# A minibinder against a Bradyrhizobium LysR substrate-binding domain

The starting design was a 65-residue minibinder that laid a strand, a loop and a helix against a LysR family substrate-binding domain-containing protein from Bradyrhizobium. All structures and binding effects described here were predicted by computation, and none is an experimental result.

Target: MVVVTGDAPSSGNKTLKLWSERILVSLPERHPLAARAVIHWTDLRGETVLLSQHDPSRELEDLMISKLISSVDRPRVDLHDVSRSIIKSLISMELGISLVMESDTGASFAGLVYRELRDGTGSSRIDFSAHWRAANENPALDGFLELLSERYRSPTSPE

Starting design: MHIYIVMKNGVVLDIEFKYDPPKKPIDIFLEPAASLDPEYIKVEDDDGNVEEYRVDANGKLVRIN

Co-folded model of the target and the binder:
Amino acid sequence: MVVVTGDAPSSGNKTLKLWSERILVSLPERHPLAARAVIHWTDLRGETVLLSQHDPSRELEDLMISKLISSVDRPRVDLHDVSRSIIKSLISMELGISLVMESDTGASFAGLVYRELRDGTGSSRIDFSAHWRAANENPALDGFLELLSERYRSPTSPE
Amino acid sequence: MHIYIVMKNGVVLDIEFKYDPPKKPIDIFLEPAASLDPEYIKVEDDDGNVEEYRVDANGKLVRIN
Repeated sequence: MVVVTGDAPSSGNKTLKLWSERILVSLPERHPLAARAVIHWTDLRGETVLLSQHDPSRELEDLMISKLISSVDRPRVDLHDVSRSIIKSLISMELGISLVMESDTGASFAGLVYRELRDGTGSSRIDFSAHWRAANENPALDGFLELLSERYRSPTSPE
Repeated sequence: MHIYIVMKNGVVLDIEFKYDPPKKPIDIFLEPAASLDPEYIKVEDDDGNVEEYRVDANGKLVRIN
């Protein structure tokens, strides 16, 4: 079973929607955008976005391209082979900003603030899904999927 | 990252994450994994760090390494 962002269907695979997270902008506390309660995608123009190798950087870049059609409106993306903690340190040193998932904000980090990234009338979001081969005969898989789907089933949704 | 659920009958369920997920999603996967009554659970990150867990008599995950 593979956990990925978005719906990435391939032939012969089954999927289960898992969770969705808000995307936040991580900023130095003195950054001009830190004075805003919400940030729009267009506000990122001219910024440098720092990502870790542990981030879903391809999916975040694809989302950025979909929201910012003109390449001149897009921030520069710098991908670093470092931990998320090191990225937070680089942001606190005013070397750039980042896009983070809400669950990755954790406890506060000195010199850093988080702001909502707006997508039209709502928050920008990234979805996570499980994928497995339809032909997968692992006898533990069905039991695990049943337990997992109980936690991620939409409330009162028709099946 | 990988979460390996090693069942008592020798079956292994491999859960691969294509990125290193935040802590909270991992914990959500470990709870249903423990409910399968496995022999043990192995969590291996992309750097090769390994955490191994067993289910104790109270149904609680206990790290064994």

The binder's second strand paired with the target's N-terminal strand through backbone hydrogen bonds to Met1 and Val3. The following loop reached target His54, Arg84 and Ser103. Binder Ile5, Leu13, Ile15, Phe29, Pro32 and Leu36 gathered around target Phe144, while binder Glu31 formed a salt bridge with Arg151. Each mutant was made from, and compared with, the best design so far, called the template.

## The edge strand and its loop

The first mutant, F17Y with I28V, ranked about the same as the starting design. On the strand, Tyr17 left target Val3 for Trp19 and Phe128, and in the helix, Val28 added target Trp19 to its contact with Tyr152. Binder Lys18 lost its backbone bond to Val3, so gains and losses may have cancelled.

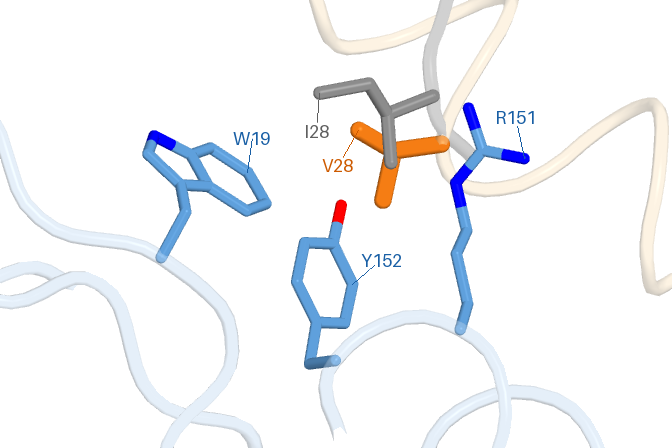
I28V near target Trp19, Arg151 and Tyr152, with the old side chain gray, the new one orange and target residues blue. Each close-up shows one of several predicted models, with close polar atoms joined by dashes; only those that persist from model to model count as bonds in the text.

Combining K18L, Y19L and L36M also left the ranking essentially unchanged. Leu18 preserved the packing on target Val2 and Val4 and the bond to Val3, which needs only the main chain. Leu19 lost target Phe128, and Met36 traded target Gly143 and Leu147 for Ala140 while keeping Phe144.

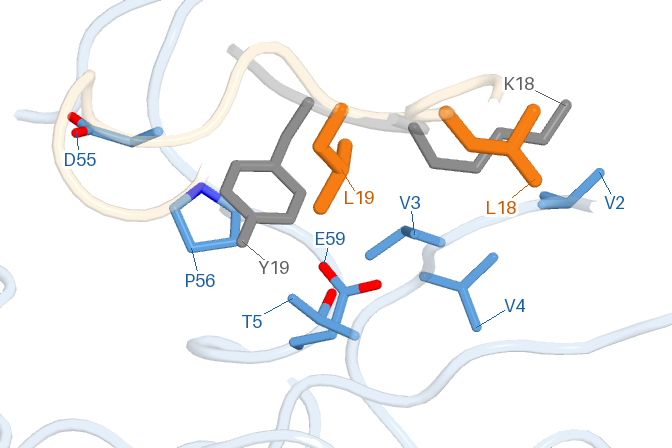
Y19L and K18L beside target Val2, Val3, Val4 and Thr5.

The mutant with D20E, P25H and D47Y ranked better and became the template. At the start of the helix, Pro25 had touched only target Trp19; His25 also packed against Met101 and Phe128 and hydrogen-bonded to Glu21 and Ser103. An imidazole can both pack and bond, which plausibly suited this partly polar surface. Glu20 made a backbone bond to target His54, which Tyr47 grazed from another loop. The three contributions were not separated.

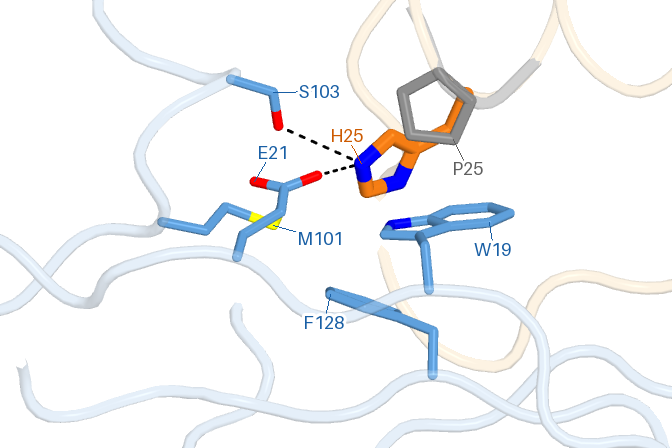
P25H among target Trp19, Glu21, Met101, Ser103 and Phe128.

## The hydrophobic patch and the strand pairing

With L13V, F17R and L36P, the next mutant ranked far worse and could not be placed reliably on the target. Leu13 and Leu36 had both covered target Phe144, and Phe17 had rested on Val3. A shorter side chain, a charge on a nonpolar surface and a proline in a helix were all plausible causes.

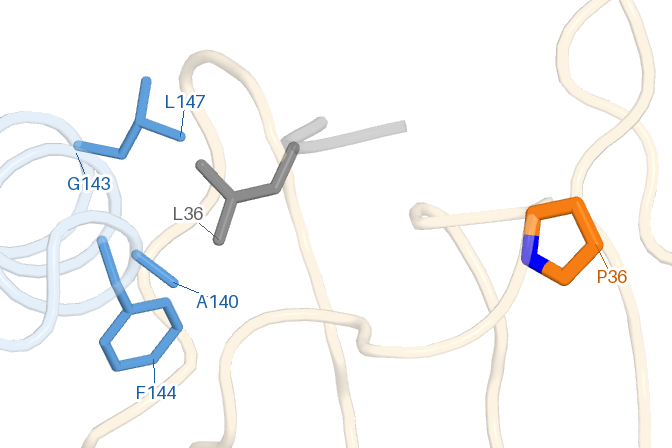
L36P, laid onto the template's pose, near target Ala140, Gly143, Phe144 and Leu147.

L13F, D14T and L36E together made little difference to the ranking. Phe13 gave up target Phe144 but reached Met1 and Asn138, and Thr14 added a backbone bond to Val3. Glu36 still touched target Phe144 and bonded to its backbone, suggesting that this position could accommodate a polar group.

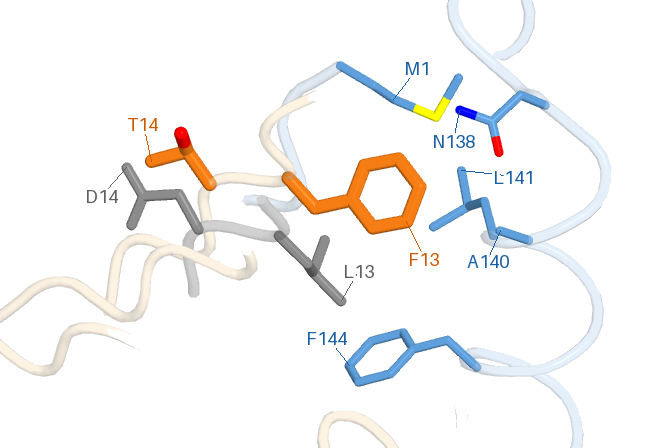
L13F and D14T near target Met1, Asn138, Ala140, Leu141 and Phe144.

The pair K18Y and Y19Q ranked level with the template. Tyr18 made the same contacts as lysine. Gln19 abandoned target Val3, Met101 and Phe128 for Pro56, and binder Glu20 lost His54 and Arg84. New contacts elsewhere, including binder His25 with target Tyr152, may have compensated.

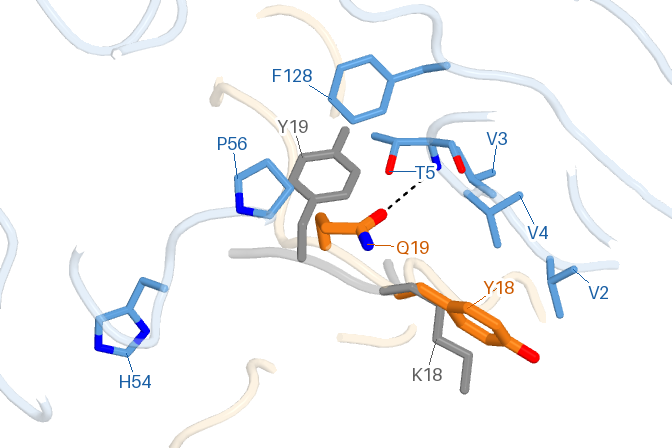
Y19Q and K18Y near target Val2, Val4, His54, Pro56 and Phe128.

A mutant carrying E16K, P22Q and L36F ranked worse. Glu16 had made backbone bonds to target Met1 and Val3, whereas Lys16 only brushed the strand. Gln22 bonded to target Asp104 but lost Met101, and binder His25 lost Met101, Ser103 and Phe128. Phe36 kept leucine's contacts and added Ala140, so the strand and loop seemed the likelier sources of the decline.

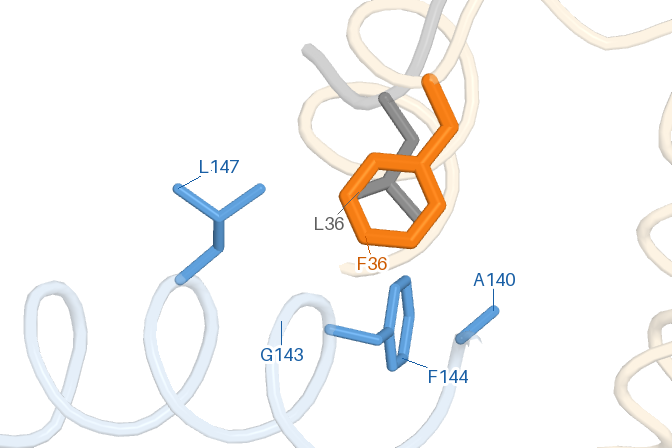
L36F against target Ala140, Gly143, Phe144 and Leu147.

## The loop and its flanking contacts

The ranking held steady with Y19F, P32L and A57K. Lacking the hydroxyl, Phe19 lay against a broader nonpolar surface that included target Val4, Trp19 and Pro56. Leu32 added target Leu148, and Lys57 made no lasting contact. Binder His25 meanwhile exchanged several partners for target Tyr152, perhaps offsetting the extra packing.

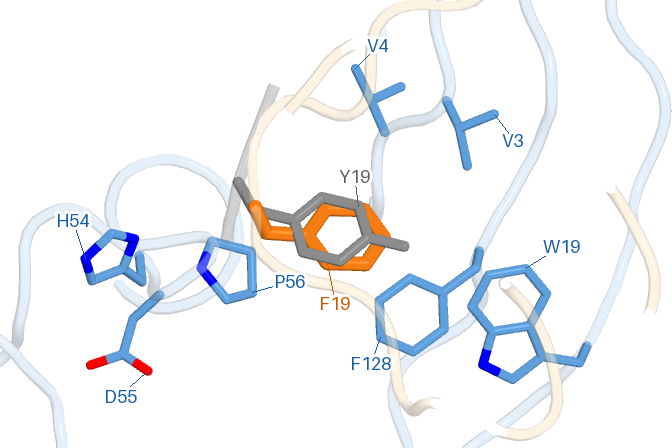
Y19F among target Val3, Val4, Trp19, Pro56 and Phe128.

I5W, V11L and E31S likewise produced no clear change in rank. Trp5 packed on target Phe144 as isoleucine had, and Leu11 added Asn138 to Pro139. Ser31 replaced the salt bridge to target Arg151 with a hydrogen bond, suggesting that the charge pair was dispensable in this combination.

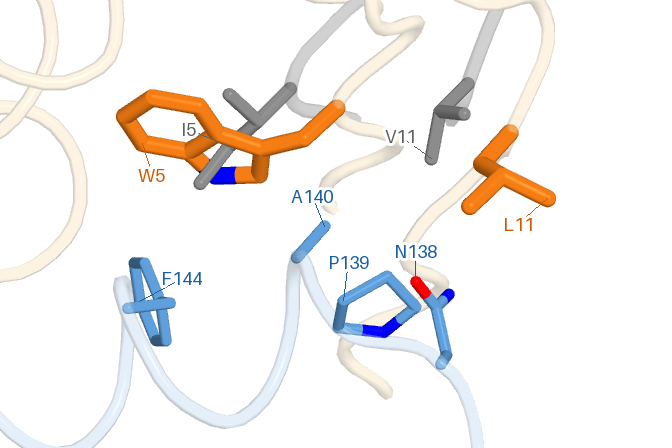
V11L and I5W near target Asn138, Pro139, Ala140 and Phe144.

Pairing F17W with Y19L gave a mutant that ranked worse. Trp17 stayed on target Val3, but Leu19 touched only Pro56, and the intervening Lys18 lost target Val4 and its backbone bond to Val3. Y19L had been tolerated in the starting design, so the bulky indole, or the combination, may have disturbed the end of the strand.

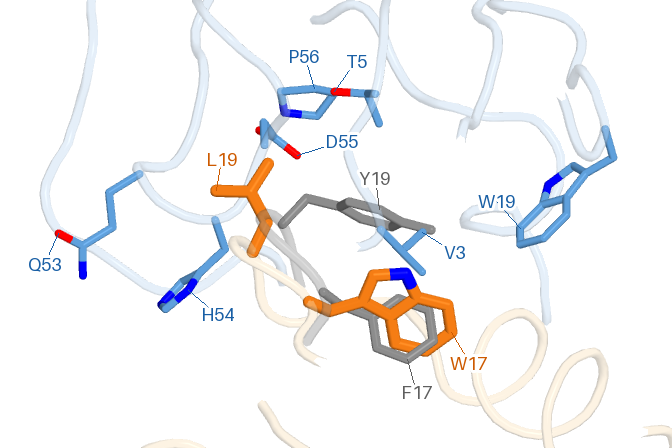
Y19L and F17W near target Val3, Trp19, His54 and Pro56.

Y19R with K24E ranked neither better nor worse. Arg19 formed a salt bridge with target Asp104 but came close to the like charge of Arg84, and binder Glu20 lost His54 and Arg84. The attraction may have been spent offsetting these costs. Glu24 lost lysine's faint contact with target Ser103.

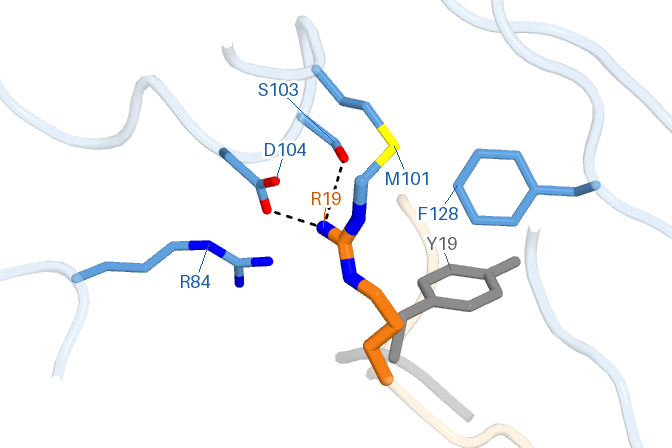
Y19R near target Arg84, Met101 and Asp104, with the old binder laid onto the new pose.

The combination of V11I and Y19F ranked much as the template did. Ile11 sat on target Pro139 like valine. Phe19 again gained target Val4 and Trp19, but it and binder Pro22 and His25 all lost Met101, so the packing appeared redistributed rather than improved.

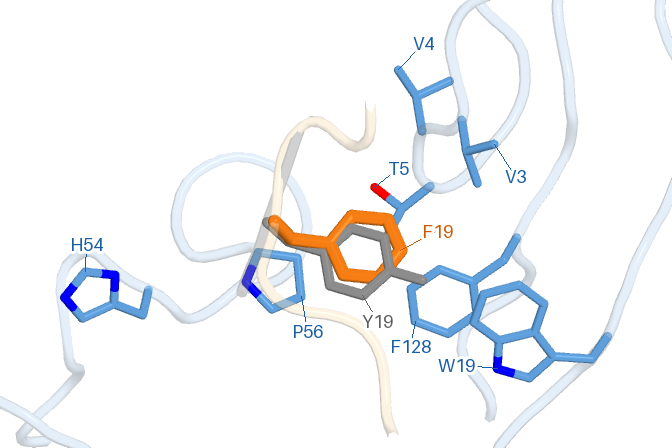
Y19F beside target Val3, Val4, Trp19 and Phe128.

## The helix face and the loop before it

The mutant bearing L13M, D14F and F29D ranked far worse. Met13 and Phe14 kept their predecessors' contacts. In the helix, however, Phe29 had packed against target Met1, Val3, Leu18, Trp19, Phe144 and Leu148, whereas Asp29 only hydrogen-bonded to Tyr152. Replacing a ring with a small carboxylate in this hydrophobic pocket was the most likely cause.

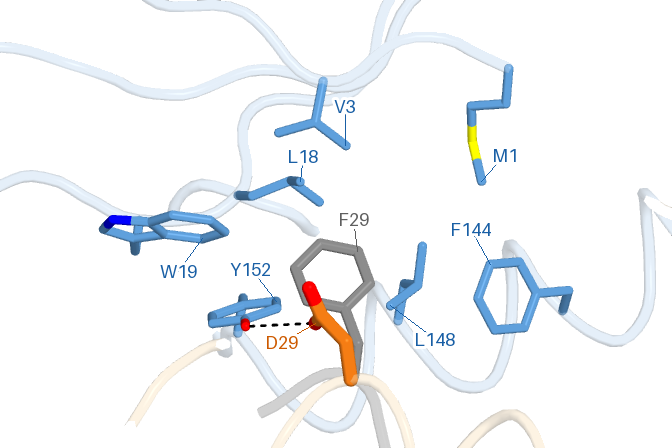
F29D among target Val3, Leu18, Trp19, Phe144, Leu148 and Tyr152.

Y19F together with P22W ranked better, and this mutant became the template. Pro22 had touched target Met101 and Ser103; Trp22 extended to Arg84, Asp104 and Phe128 and donated a hydrogen bond to Asp104. Phe19 packed on target Val3, Val4, Trp19 and Phe128, while binder His25 shifted to Tyr152. Earlier mutants containing Y19F had not improved, which pointed to the indole, although P22W was never tested alone.

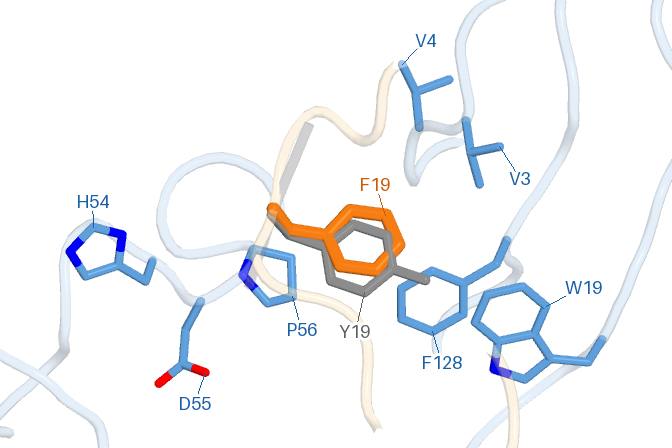
Y19F near target Val3, Val4, Trp19 and Phe128.

V11I, K18E and W22A ranked far worse, leaving no dependable model of the complex. V11I had been tolerated before. Alanine could hardly replace the tryptophan's packing or its bond to target Asp104, though placing an acid at position 18, beside target Val2 and Val4, may also have mattered.

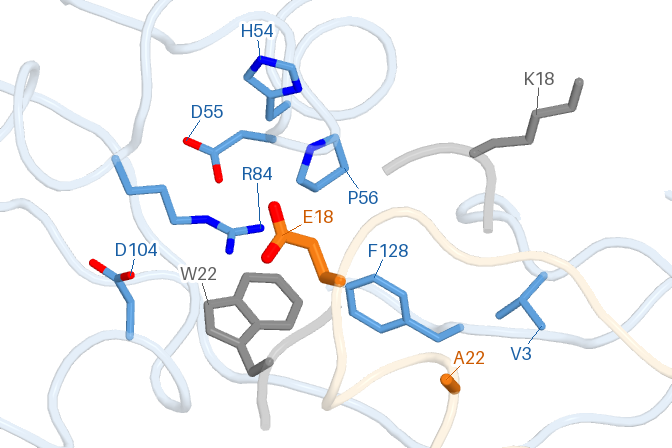
W22A and K18E, laid onto the template's pose, near target Val3, Arg84, Asp104 and Phe128.

With D14Q and F19T, the design ranked worse. Gln14 retained the backbone bond to target Met1, but Thr19 left the ring's nonpolar site and only skimmed target His54, Asp55 and Pro56. Binder Glu20 lost His54 and Trp22 lost Phe128, suggesting that Phe19 had helped to seat its neighbours.

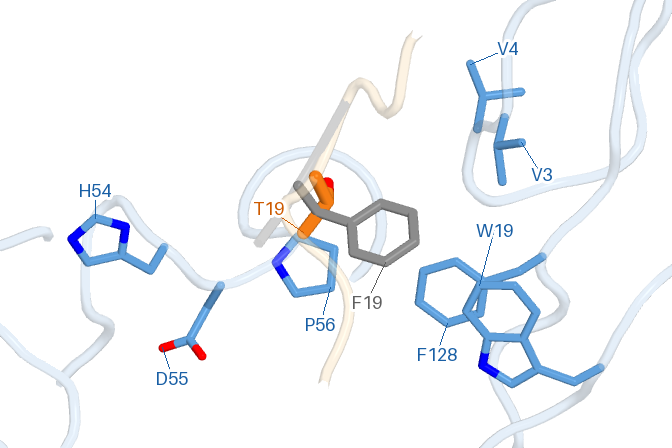
F19T near target Val3, Trp19, His54, Pro56 and Phe128.

## The rim along the target helix

The mutant combining V11I, P32L and S35R ranked on a par with the template. Ile11 remained on target Pro139, and Leu32 added Arg151 to proline's contacts. Ser35 had scarcely reached target Leu147; Arg35 packed on it and formed a salt bridge with Glu150. Exposed charge pairs often contribute little, because they compete with water.

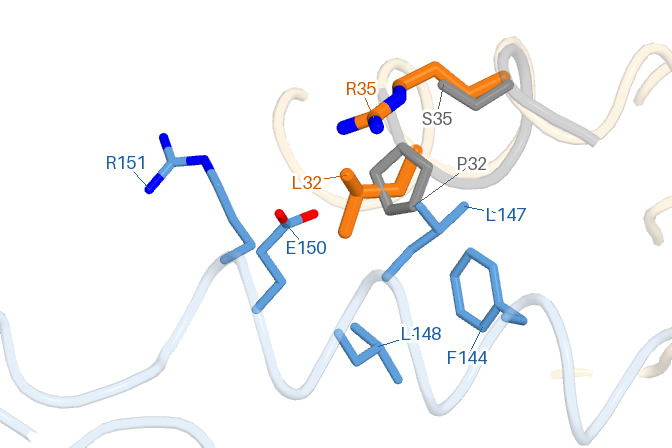
P32L and S35R near target Phe144, Leu147, Leu148, Glu150 and Arg151.

V11I and S35R without the helix leucine also ranked about the same. Arg35 again engaged target Leu147 and Glu150, while the extra methyl group of Ile11 found no partner beyond Pro139.

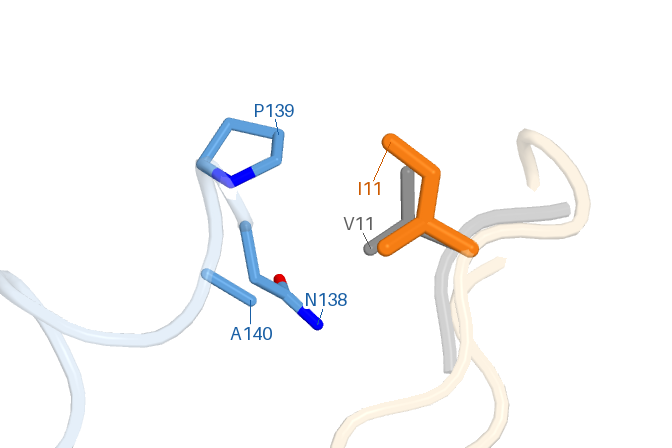
V11I beside target Asn138, Pro139 and Ala140.

P32L with S35R left the ranking where it was. Leu32 reached target Arg151 and Arg35 paired with Glu150, but binder Glu31 lost its own salt bridge to Arg151, so one charge pair had effectively replaced another.

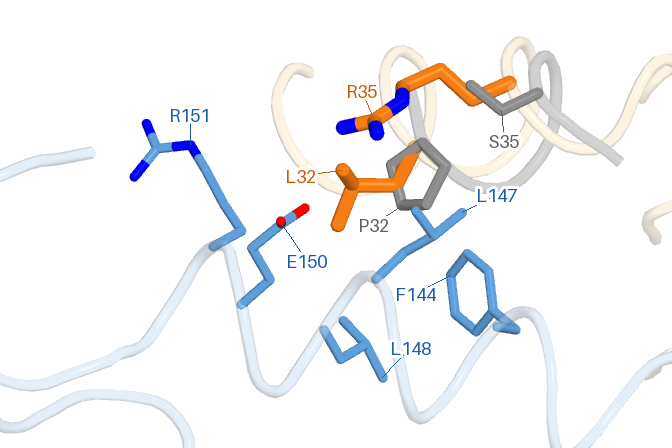
P32L and S35R along target Leu147, Leu148, Glu150 and Arg151.

## What the target asks of a binder

The best design carried Y19F, D20E, P22W, P25H and D47Y. It ranked far better than the starting design, and its interface was predicted with confidence.

Final design: MHIYIVMKNGVVLDIEFKFEPWKKHIDIFLEPAASLDPEYIKVEDDYGNVEEYRVDANGKLVRIN

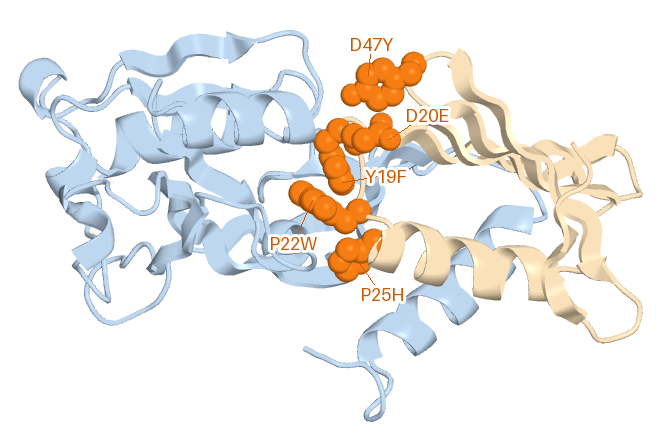
The final complex, with the target pale blue, the binder pale orange and the substituted side chains as orange spheres.

The predictions favored a binder strand paired with target Met1 and Val3 through the backbone of positions 14, 16 and 18. They favored a large hydrophobic anchor, Phe29, in the pocket between target Val3, Trp19 and Phe144, supported by mostly nonpolar residues at binder positions 5, 13, 15 and 32.

Both gains involved rings that could pack and hydrogen-bond at once: His25, finally against target Trp19, Glu21 and Tyr152, and Trp22 against Arg84, Asp104 and Phe128. Binder position 19 accepted varied side chains earlier on, but beside Trp22 the predictions preferred phenylalanine. Glu20 and Tyr47 flanked target His54.

The substitutions to avoid, all inferred from combined mutants, were a charge at binder position 29, small side chains at 19 or 22 in the final loop, and changes at 16 or 17 that accompanied lost strand pairing. Proline at helix position 36 was also suspect. Larger residues at 11 and 32, and a salt bridge from 35, brought no predicted gain in binding.